# Side-chain replacements in a nanobody against a phage protein

The nanobody covers a mixed surface on its target, a phage protein: charged side chains on a helix, a strand region with aliphatic and acidic residues, an acidic loop, and a helical stretch that is partly polar and partly hydrophobic.

Target sequence: MTQAERIREYYREHPAASYDEVAEVVGTTNSNVRANLAKDIKAGRCVRLEDKSYDYSPYYNHTQALTELVDWKNDNRREWVDMLTRAAEKETDSNVMRLLIKEANKLMKEVTK

Starting nanobody sequence: EVQLVESGGGVVQPGGSLRLSCAASGFTFPPDSTYWYRQAAGIERELIARILYDGFTNYVDSVKGRFTISRDNSENTMYLQMNSLRAEDTGLYYCAALGFNLRRLRYIEYWGQGTLVTVSS

A model of the two together, with the target as the first chain:
Amino acid sequence: MTQAERIREYYREHPAASYDEVAEVVGTTNSNVRANLAKDIKAGRCVRLEDKSYDYSPYYNHTQALTELVDWKNDNRREWVDMLTRAAEKETDSNVMRLLIKEANKLMKEVTK
Amino acid sequence: EVQLVESGGGVVQPGGSLRLSCAASGFTFPPDSTYWYRQAAGIERELIARILYDGFTNYVDSVKGRFTISRDNSENTMYLQMNSLRAEDTGLYYCAALGFNLRRLRYIEYWGQGTLVTVSS
């Protein structure tokens, strides 16, 4: 089991654990615990609650739920690209057409796997 | 919109029992986890019990063995069974839930208004 996974499992049972407590139990440093939490929060795997505890439910509520969310986002972005493309096809002002295509290109760059 | 409504609070003697309920409505997706917090006069509210989406629970030491959190997904209701109540259990009990909000595209912690539990002889 990776060190990151051990940190996540400890917070599952002890959501309000101090960074020093987690570092001692996992066998790492306070700063490494904080760095792992920051990465996991940025990635949407973990949420810091109002009482300053940590909830890893997003991580444990599974890859399938995250995959469905990513697919939903991408489907909406594809639909928005189609809308902008149809608007650009009807547009006669070359400056407005250019702006519509520019926005469609931004959305296409956001569609990833 | 999302609402959490607690009920079941009241006055009880030491050693008695109460069952708190938290009725949830308005969520687009079922919440990932749900919680009971309590707040005694003059102190910060504290997390006392949690149940995750898969049924995993944890409790603070002061309530372990006396309190049980449970969930009825068919009724969108969470419960806190409180046994062997003590004077120090007196306080305002809040239900909370962590749910993904599709319009804001983030997890949001939702709160109820609280229900009062008084343990007095």
């Amino acid at each position: 089991m990776t060190q990151a996974e051990r940190i996540r499992e400890y917070y599952r049972e002890h959501p309000a654990a101090s960074y020093d407590e987690v570092a001692e139990v996992v066998g790492t440093t306070n700063s490494n615990v904080r760095a792992n939490l920051a990465k996991d929060i940025k990635a949407g795997r973990c949420v810091r609650l109002e009482d300053k505890s940590y909830d890893y439910s997003p991580y444990y509520n599974h890859t399938q739920a995250l995959t469905e969310l990513v697919d939903w986002k991408n489907d909406n972005r594809r639909e928005w690209v189609d809308m902008l493309t149809r608007a650009a096809e009807k547009e006669t002002d070359s400056n407005v057409m250019r702006l519509l295509i520019k926005e469609a290109n931004k959305l296409m760059k956001e569609v990833t796997k | 919109e999302v609402q959490l409504v607690e009920s079941g609070g009241g006055v009880v003697q030491p050693g008695g029992s109460l069952r708190l309920s938290c009725a949830a409505s308005g969520f687009t997706f079922p919440p990932d986890s749900t919680y009971w917090y309590r707040q005694a006069a003059g102190i910060e509210r504290e997390l006392i019990a949690r149940i995750l989406y898969d049924g995993f629970t944890n409790y603070v030491d002061s309530v372990k063995g006396r309190f049980t959190i449970s969930r009825d997904n068919s009724e969108n209701t969470m419960y806190l069974q409180m046994n062997s109540l003590r004077a120090e259990d007196t306080g305002l009990y809040y239900c909370a839930a962590l749910g993904f909000n599709l319009r804001r595209l983030r997890y949001i912690e939702y709160w109820g208004q609280g229900t009062l539990v008084t343990v007095s002889s």

All structures and binding outcomes here are computed predictions, with no experimental measurements behind them. Numbering runs sequentially along each chain rather than by an antibody scheme, and residues belong to the binder unless marked as the target's.

In the starting design, the first lead, CDR1 hydrogen-bonds to target D55, S57 and N61. CDR2 surrounds target R12, while CDR3 lies against target V47, L49, P58 and W72.

## S33K+L52H

S33K+L52H yields a binder predicted to grip the target much less firmly than the current lead. S33 hydrogen-bonds to target D55 and S57, and L52 rests against target R12. The mutant has no reliable placement, so its contacts are unknown. Lysine may be too long for the serine's niche, despite the nearby acid.

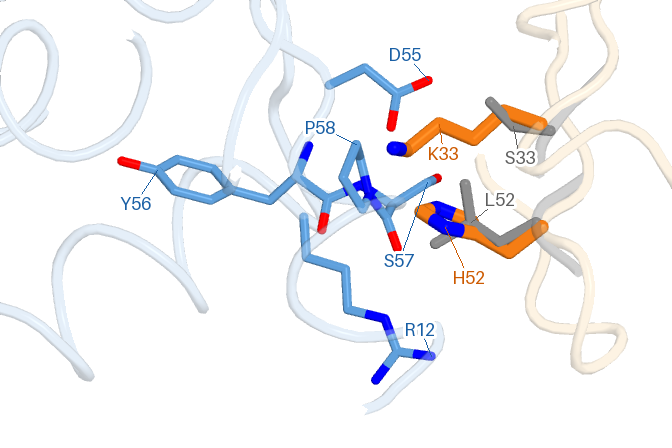
S33K+L52H overlaid on the lead's pose, with old side chains gray, new ones orange, and target residues including R12, D55 and S57 blue. Each close-up shows one of several predicted models, with close polar atoms joined by dashes; the text goes by what most predictions agree on, which may be fewer bonds.

## Y35I+F56I+Y107A

In this binder, Y35I+F56I+Y107A reduces predicted binding. Y35 hydrogen-bonds to target D55, F56 covers target R12 and E13, and Y107 meets target V47 and P58. The new arrangement is uncertain, but removing these rings plausibly costs both buried surface and a polar anchor.

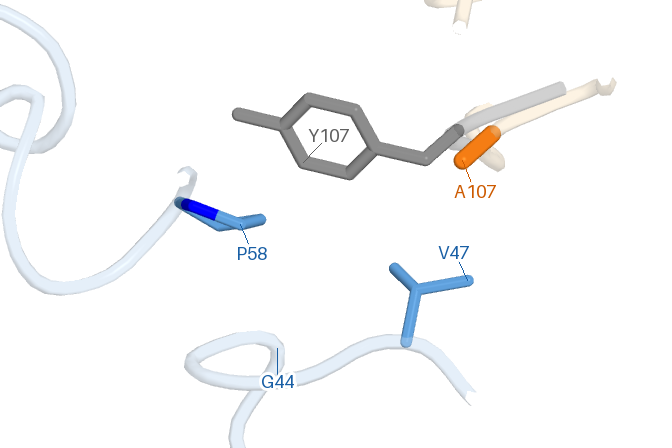
Y107A overlaid on the lead's pose, beside target G44, V47 and P58.

## R50L+F100Y+L102M

The R50L+F100Y+L102M mutant is expected to bind far less strongly. R50 forms a salt bridge with target D55 and a hydrogen bond to the backbone of target R12, and a leucine side chain can make neither. L102 touches target W72, while F100 has no stable partner. Losing the arginine is a likely cause, though no dependable structure confirms it.

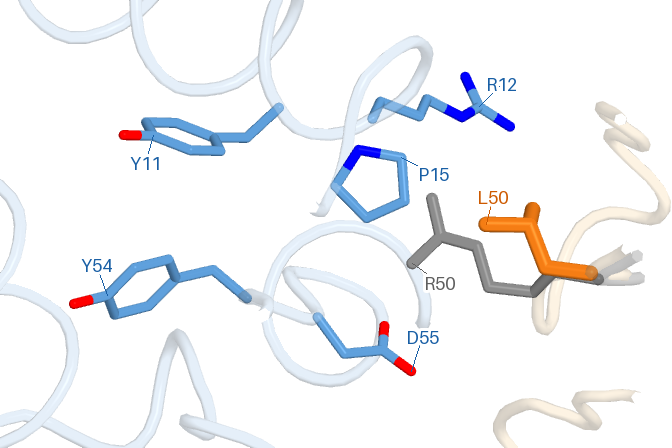
R50L superposed on the lead's pose, near target R12, P15 and D55.

## L52E+Y53L+L105G

With L52E+Y53L+L105G, the binder is predicted to bind much less strongly. In the current lead, L52 contacts target R12, Y53 lies along target Y60 and N61, and L105 reaches target W72. Glycine removes a hydrophobic side chain and may loosen CDR3, but the mutant's position is unresolved and no single replacement can be blamed.

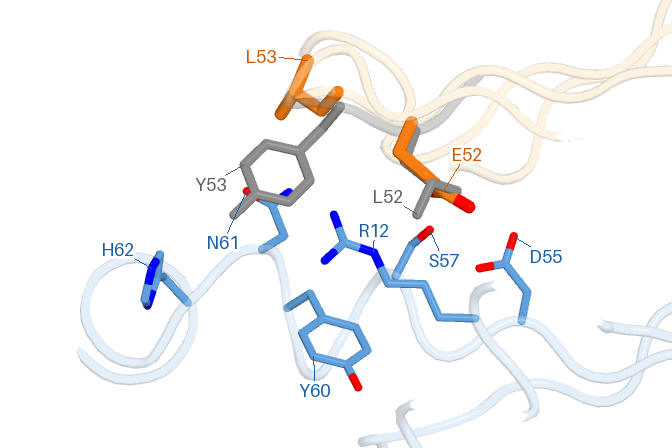
L52E+Y53L overlaid on the lead's pose, with target R12, Y60 and N61.

## D32Q+Y35N+Y53T

D32Q+Y35N+Y53T gives a far weaker predicted grip than the current lead's. The original side chains hydrogen-bond to target N61, target D55 and the backbone of target Y60, respectively. The new contacts are uncertain, but asparagine and threonine probably fall short of partners that tyrosine reaches.

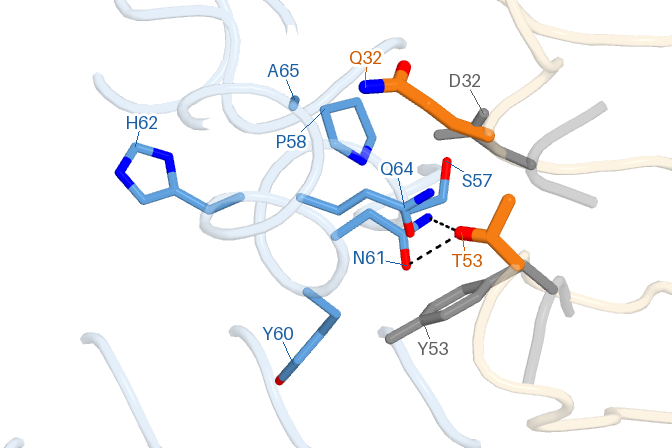
D32Q+Y53T beside target S57, Y60 and N61.

## F56R+L102I

F56R+L102I lowers this binder's computed binding. F56 lies against target R12 and E13, and L102 against target W72. No trustworthy pose emerges. Arginine at position 56 could pair with target E13, but it also brings positive charge close to target R12, which may be unfavorable.

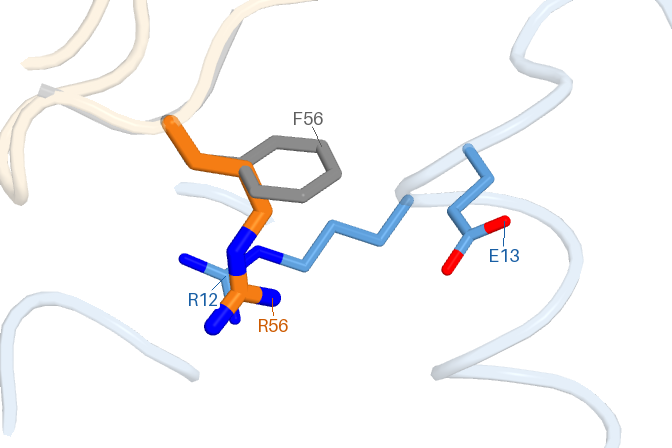
F56R superposed on the lead's pose, next to target R12 and E13.

## Y107M+E109S

The Y107M+E109S mutant is predicted to bind much less strongly. Y107 covers target V47 and P58, while E109 touches target L49 and hydrogen-bonds to the backbone of target E50. A flexible methionine and a short serine may cover this surface poorly, although the mutant cannot be placed with confidence.

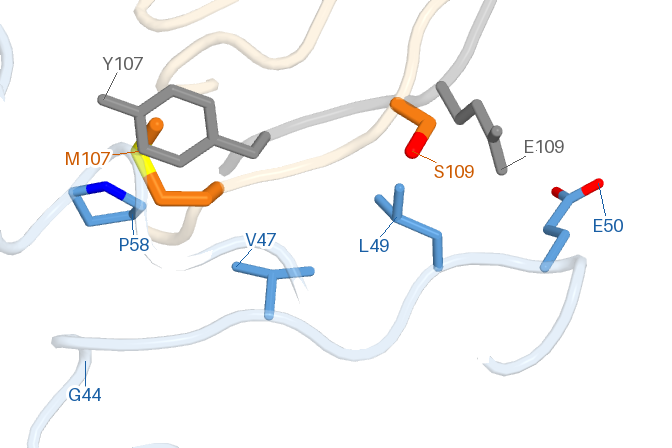
Y107M+E109S with target V47, L49, E50 and P58.

## D32P+E109Q

With D32P+E109Q, the binder is expected to bind more strongly. P32 gives up the aspartate's hydrogen bond to target N61 and sits against target S57. Q109 keeps the contact with target L49 and the bond to the backbone of target E50, without placing a negative charge beside that acid.

Elsewhere, T28 gains hydrogen bonds to target Q64 and E68, Y37 bonds to target D51, and L105 leaves target W72. Relief of repulsion and a stiffer CDR1 could both contribute. This mutant becomes the current lead.

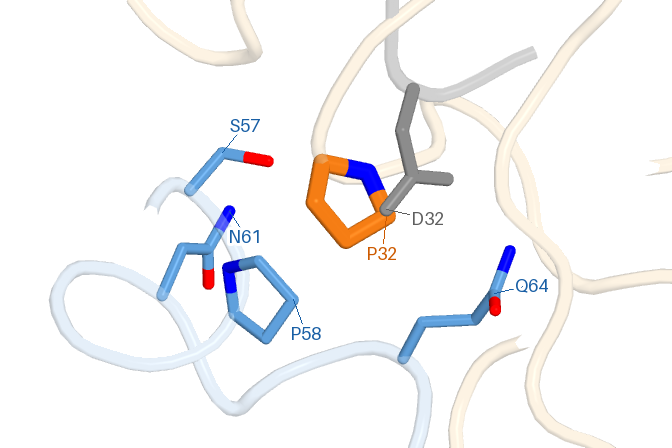
D32P beside target S57, P58 and N61.

## L52F+R106G+Y107W

L52F+R106G+Y107W yields a binder modelled to hold the target less firmly than the current lead. F52 still meets target R12. G106 loses the arginine's hydrogen bonds to the backbone of target I41 and K42. W107 spreads over target V47, P58, A65 and E68 but lacks the tyrosine's bond to the backbone of target A65. Added packing apparently does not repay the lost hydrogen bonds.

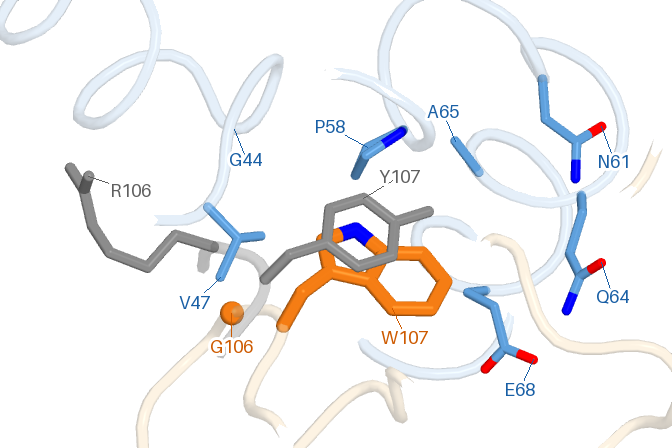
R106G+Y107W near target V47, P58, A65 and E68.

## L105I+Q109W

In this binder, L105I+Q109W sharply reduces predicted binding. L105 only grazes target L69, whereas Q109 fits against target L49 and the backbone of target E50. The mutant's pose is indeterminate, but a bulky indole may be unable to reproduce the glutamine's hydrogen bond there.

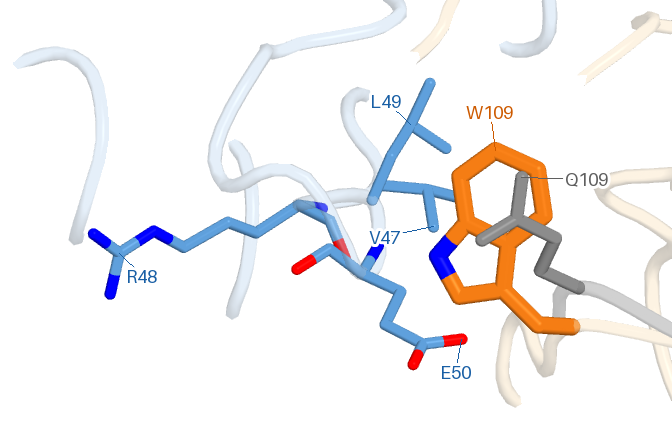
Q109W overlaid on the lead's pose, beside target L49 and E50.

## Y53N+F100Y+Q109E

The Y53N+F100Y+Q109E mutant is expected to bind less strongly. N53 hydrogen-bonds to target N61 but no longer reaches target Y60. Y100 keeps target L69 while losing target Q64 and A65, and the hydrogen bonds from T28 and Y37 disappear. E109 retains the glutamine's contacts, so any cost there may come from returning a negative charge to the vicinity of the target's acidic loop.

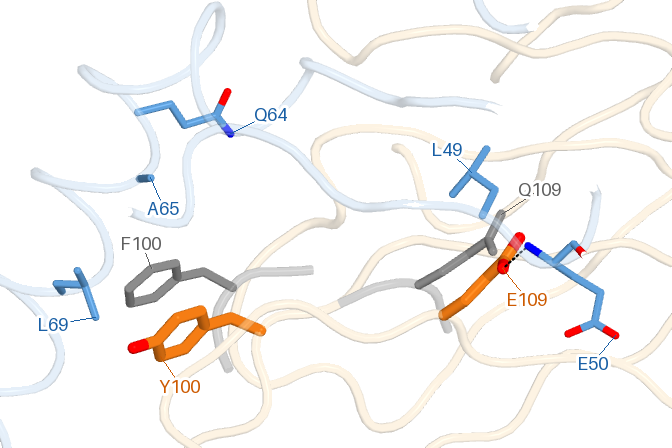
F100Y+Q109E with target L49, E50, A65 and L69.

## L98I+Y107G

Carrying L98I+Y107G, the binder is predicted to bind far less strongly. L98 covers target V47 and P58, and Y107 meets target P58, Q64 and A65. The new geometry is unknown, but removing the ring and moving the leucine's branch point probably disrupts hydrophobic packing around that proline.

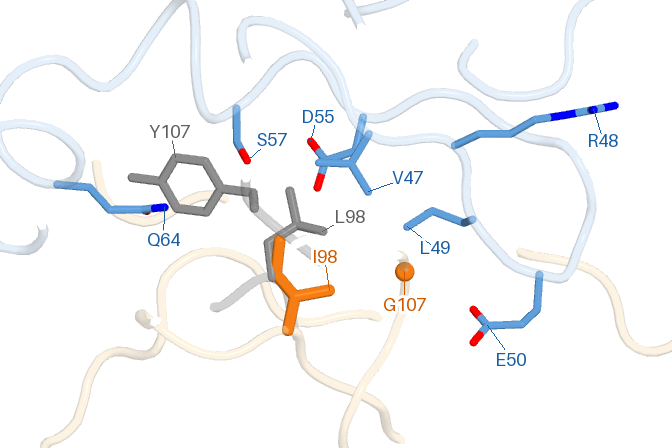
L98I+Y107G near target V47, L49, D55 and Q64.

## Y53F+D54I

Y53F+D54I produces a much looser computed grip than the current lead's. Y53 rests on target Y60 and N61, and D54 forms a salt bridge with target R12. Phenylalanine preserves the ring while isoleucine abolishes the charge, so D54I is the likelier cause, though no reliable complex is available to check.

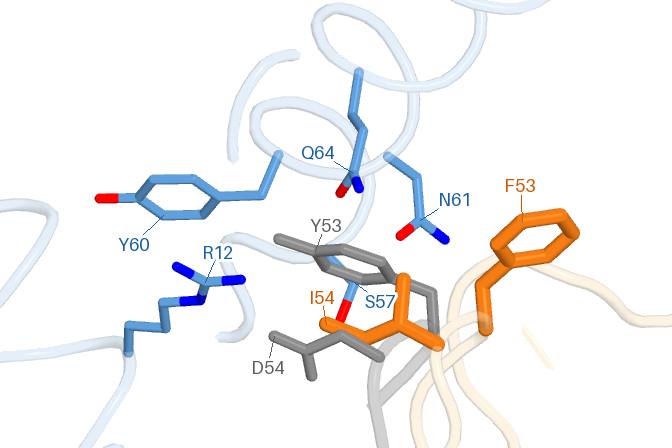
Y53F+D54I beside target R12, Y60 and N61.

## T34M+L52E+Y53L

In this binder, T34M+L52E+Y53L boosts predicted binding. Where L52 simply touches target R12, E52 forms a salt bridge with it, hydrogen-bonds to target N61 and contacts target S57. These gains seem to outweigh the like charge of nearby target D55. L53 keeps target N61 but not target Y60, and position 34 has no steady contact before or after.

The pose shifts, bringing F29 onto target L66 and L69 and P32 onto target P58, while T28 loses its hydrogen bonds. L52E+Y53L fares poorly alongside L105G in the starting design, so its effect appears to depend on the surrounding sequence. This mutant becomes the current lead.

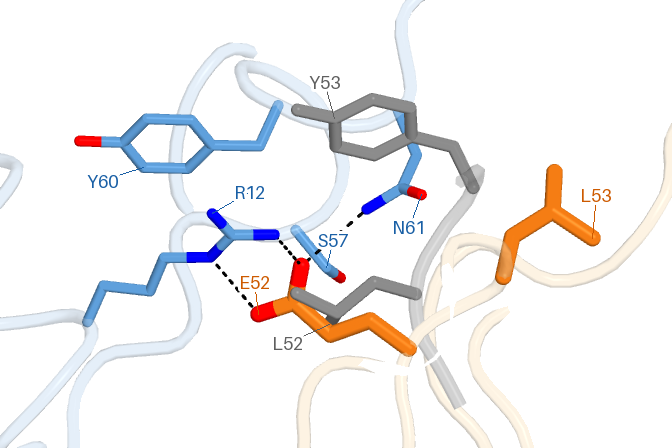
L52E+Y53L with target R12, S57, Y60 and N61.

## E52S+L53Y+T57A

The E52S+L53Y+T57A mutant is predicted to bind less strongly. S52 only brushes target S57 and N61, and the glutamate's salt bridge is gone. Y53 still meets target N61, and position 57 remains without a stable partner. R50 and D54 also lose hydrogen bonds, suggesting that the short serine leaves the wider polar network less well supported.

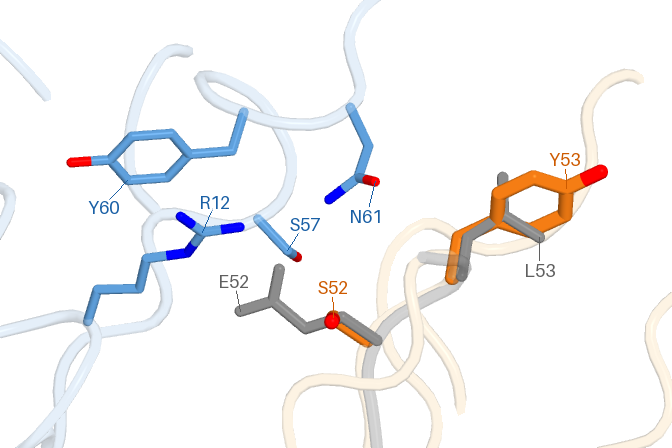
E52S+L53Y beside target R12, S57 and N61.

## R50L+N58R+Y107W

With R50L+N58R+Y107W, the binder is expected to bind much less strongly. R50 and N58 both hydrogen-bond to the backbone of target R12, R50 also pairs with target D55, and Y107 lies on target P58 and L66. The mutant finds no convincing pose. An arginine at position 58 apparently cannot stand in for R50, and the larger tryptophan may add to the cost.

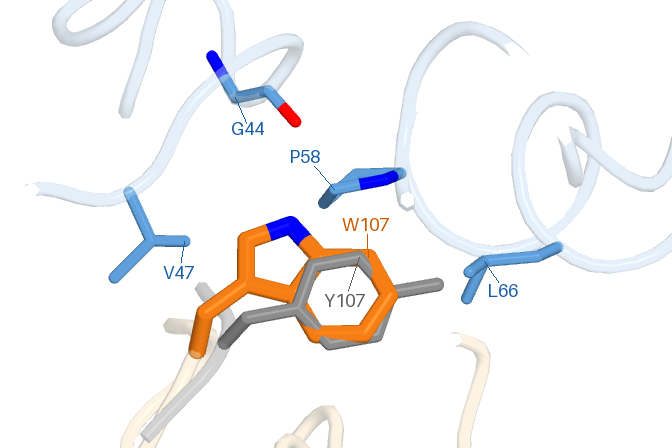
Y107W superposed on the lead's pose, near target V47, P58 and L66.

## P32Q+Y35R

P32Q+Y35R yields a binder predicted to grip less firmly than the current lead. Q32 keeps the proline's contacts with target S57 and P58. R35 trades the tyrosine's hydrogen bond to target D55 for a salt bridge with target D51 and a bond to target S53. Meanwhile, R50 loses its bridge to target D55, and N58 leaves target R12 and P15. The new ion pair seems worth less than the network it displaces.

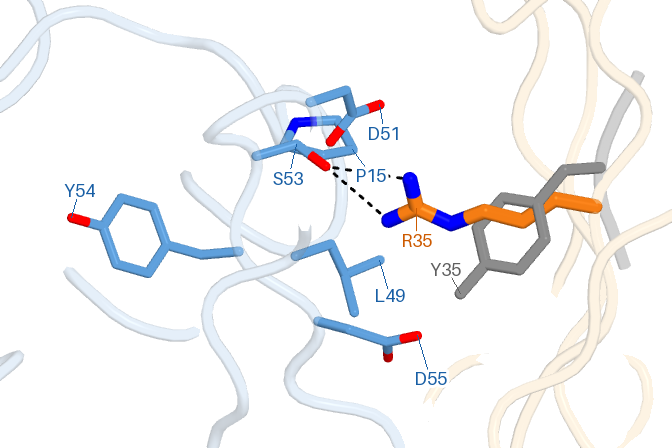
Y35R among target L49, D51, S53 and D55.

## E52Q+L53Q+F100Y

E52Q+L53Q+F100Y weakens this binder's modelled binding. Q52 replaces the salt bridge to target R12 with a hydrogen bond, and Q53 still touches target N61. Y100 loses the phenylalanine's contacts with target L66 and V70, and F29 leaves target L69. The added hydroxyl may suit this hydrophobic helix face poorly.

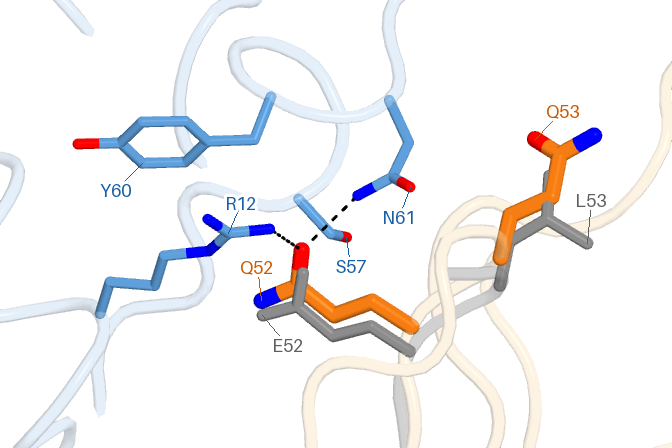
E52Q+L53Q with target R12, S57 and N61.

## P32S+E52Q

The P32S+E52Q mutant is expected to bind about as strongly as the current lead, which is retained. S32 loses target P58 but hydrogen-bonds to target S57, and Q52 bonds to target R12 and N61. A charge at position 52 thus appears dispensable. This points to L53Q or F100Y as the liability in the preceding mutant, unless S32 is compensating here.

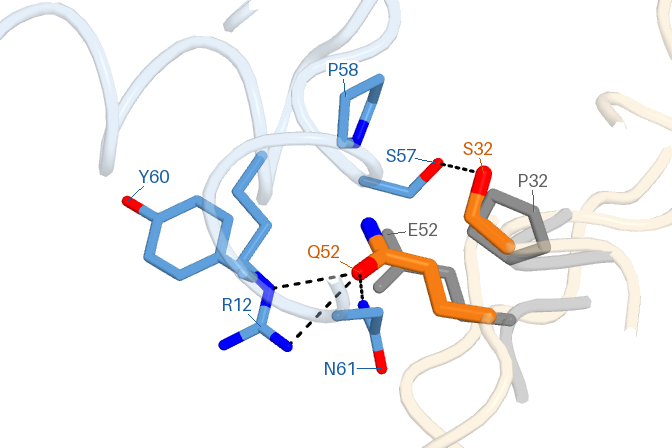
P32S+E52Q beside target R12, S57, P58 and N61.

## The final design: D32P+T34M+L52E+Y53L+E109Q

The best design combines D32P+E109Q with T34M+L52E+Y53L. It is predicted to bind far more strongly than the starting nanobody, and its interface is modelled with confidence.

Final sequence: EVQLVESGGGVVQPGGSLRLSCAASGFTFPPPSMYWYRQAAGIERELIARIELDGFTNYVDSVKGRFTISRDNSENTMYLQMNSLRAEDTGLYYCAALGFNLRRLRYIQYWGQGTLVTVSS

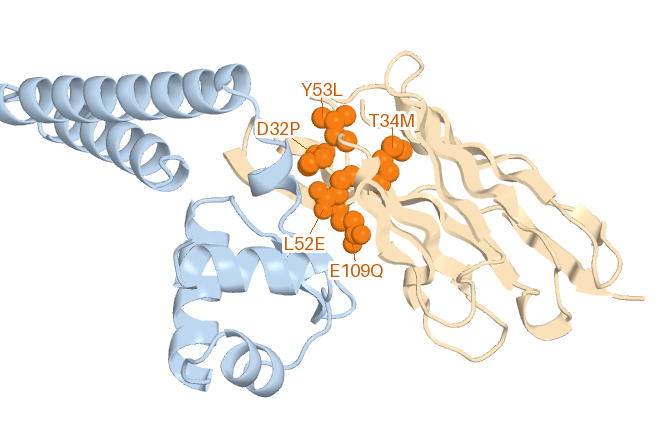
The final complex, with the target pale blue, the binder pale orange, and side chains that differ from the start as orange spheres.

## What this target wants from a binder

The predictions favor a polar core around target R12, D55, S57 and N61. It draws on a small hydrogen-bonding serine at binder position 33, tyrosine at 35, arginine at 50 and an acid at 54, with F56 and N58 alongside. In the final pose, position 52 suits glutamate or glutamine, both long enough to link target R12 and N61. Position 32 accommodates proline or serine, and leucine serves at 53.

Around this core, the predictions favor hydrophobic cover: L98 and Y107 over target P58, and F29 and F100 on the helix bearing target L66, L69 and V70. Neutral glutamine appears preferable to glutamate or tryptophan at 109, although it is not among the final contacts.

Weaker predicted binding accompanies removal of the charge at 50 or 54, lysine at 33, tyrosine at 100, and every tested replacement of Y35, F56 or Y107. Because each mutant carries several replacements, these preferences are inferences. Together they favor keeping the network around target R12 and D55 intact, and avoiding extra bulk or new ion pairs that come at its expense.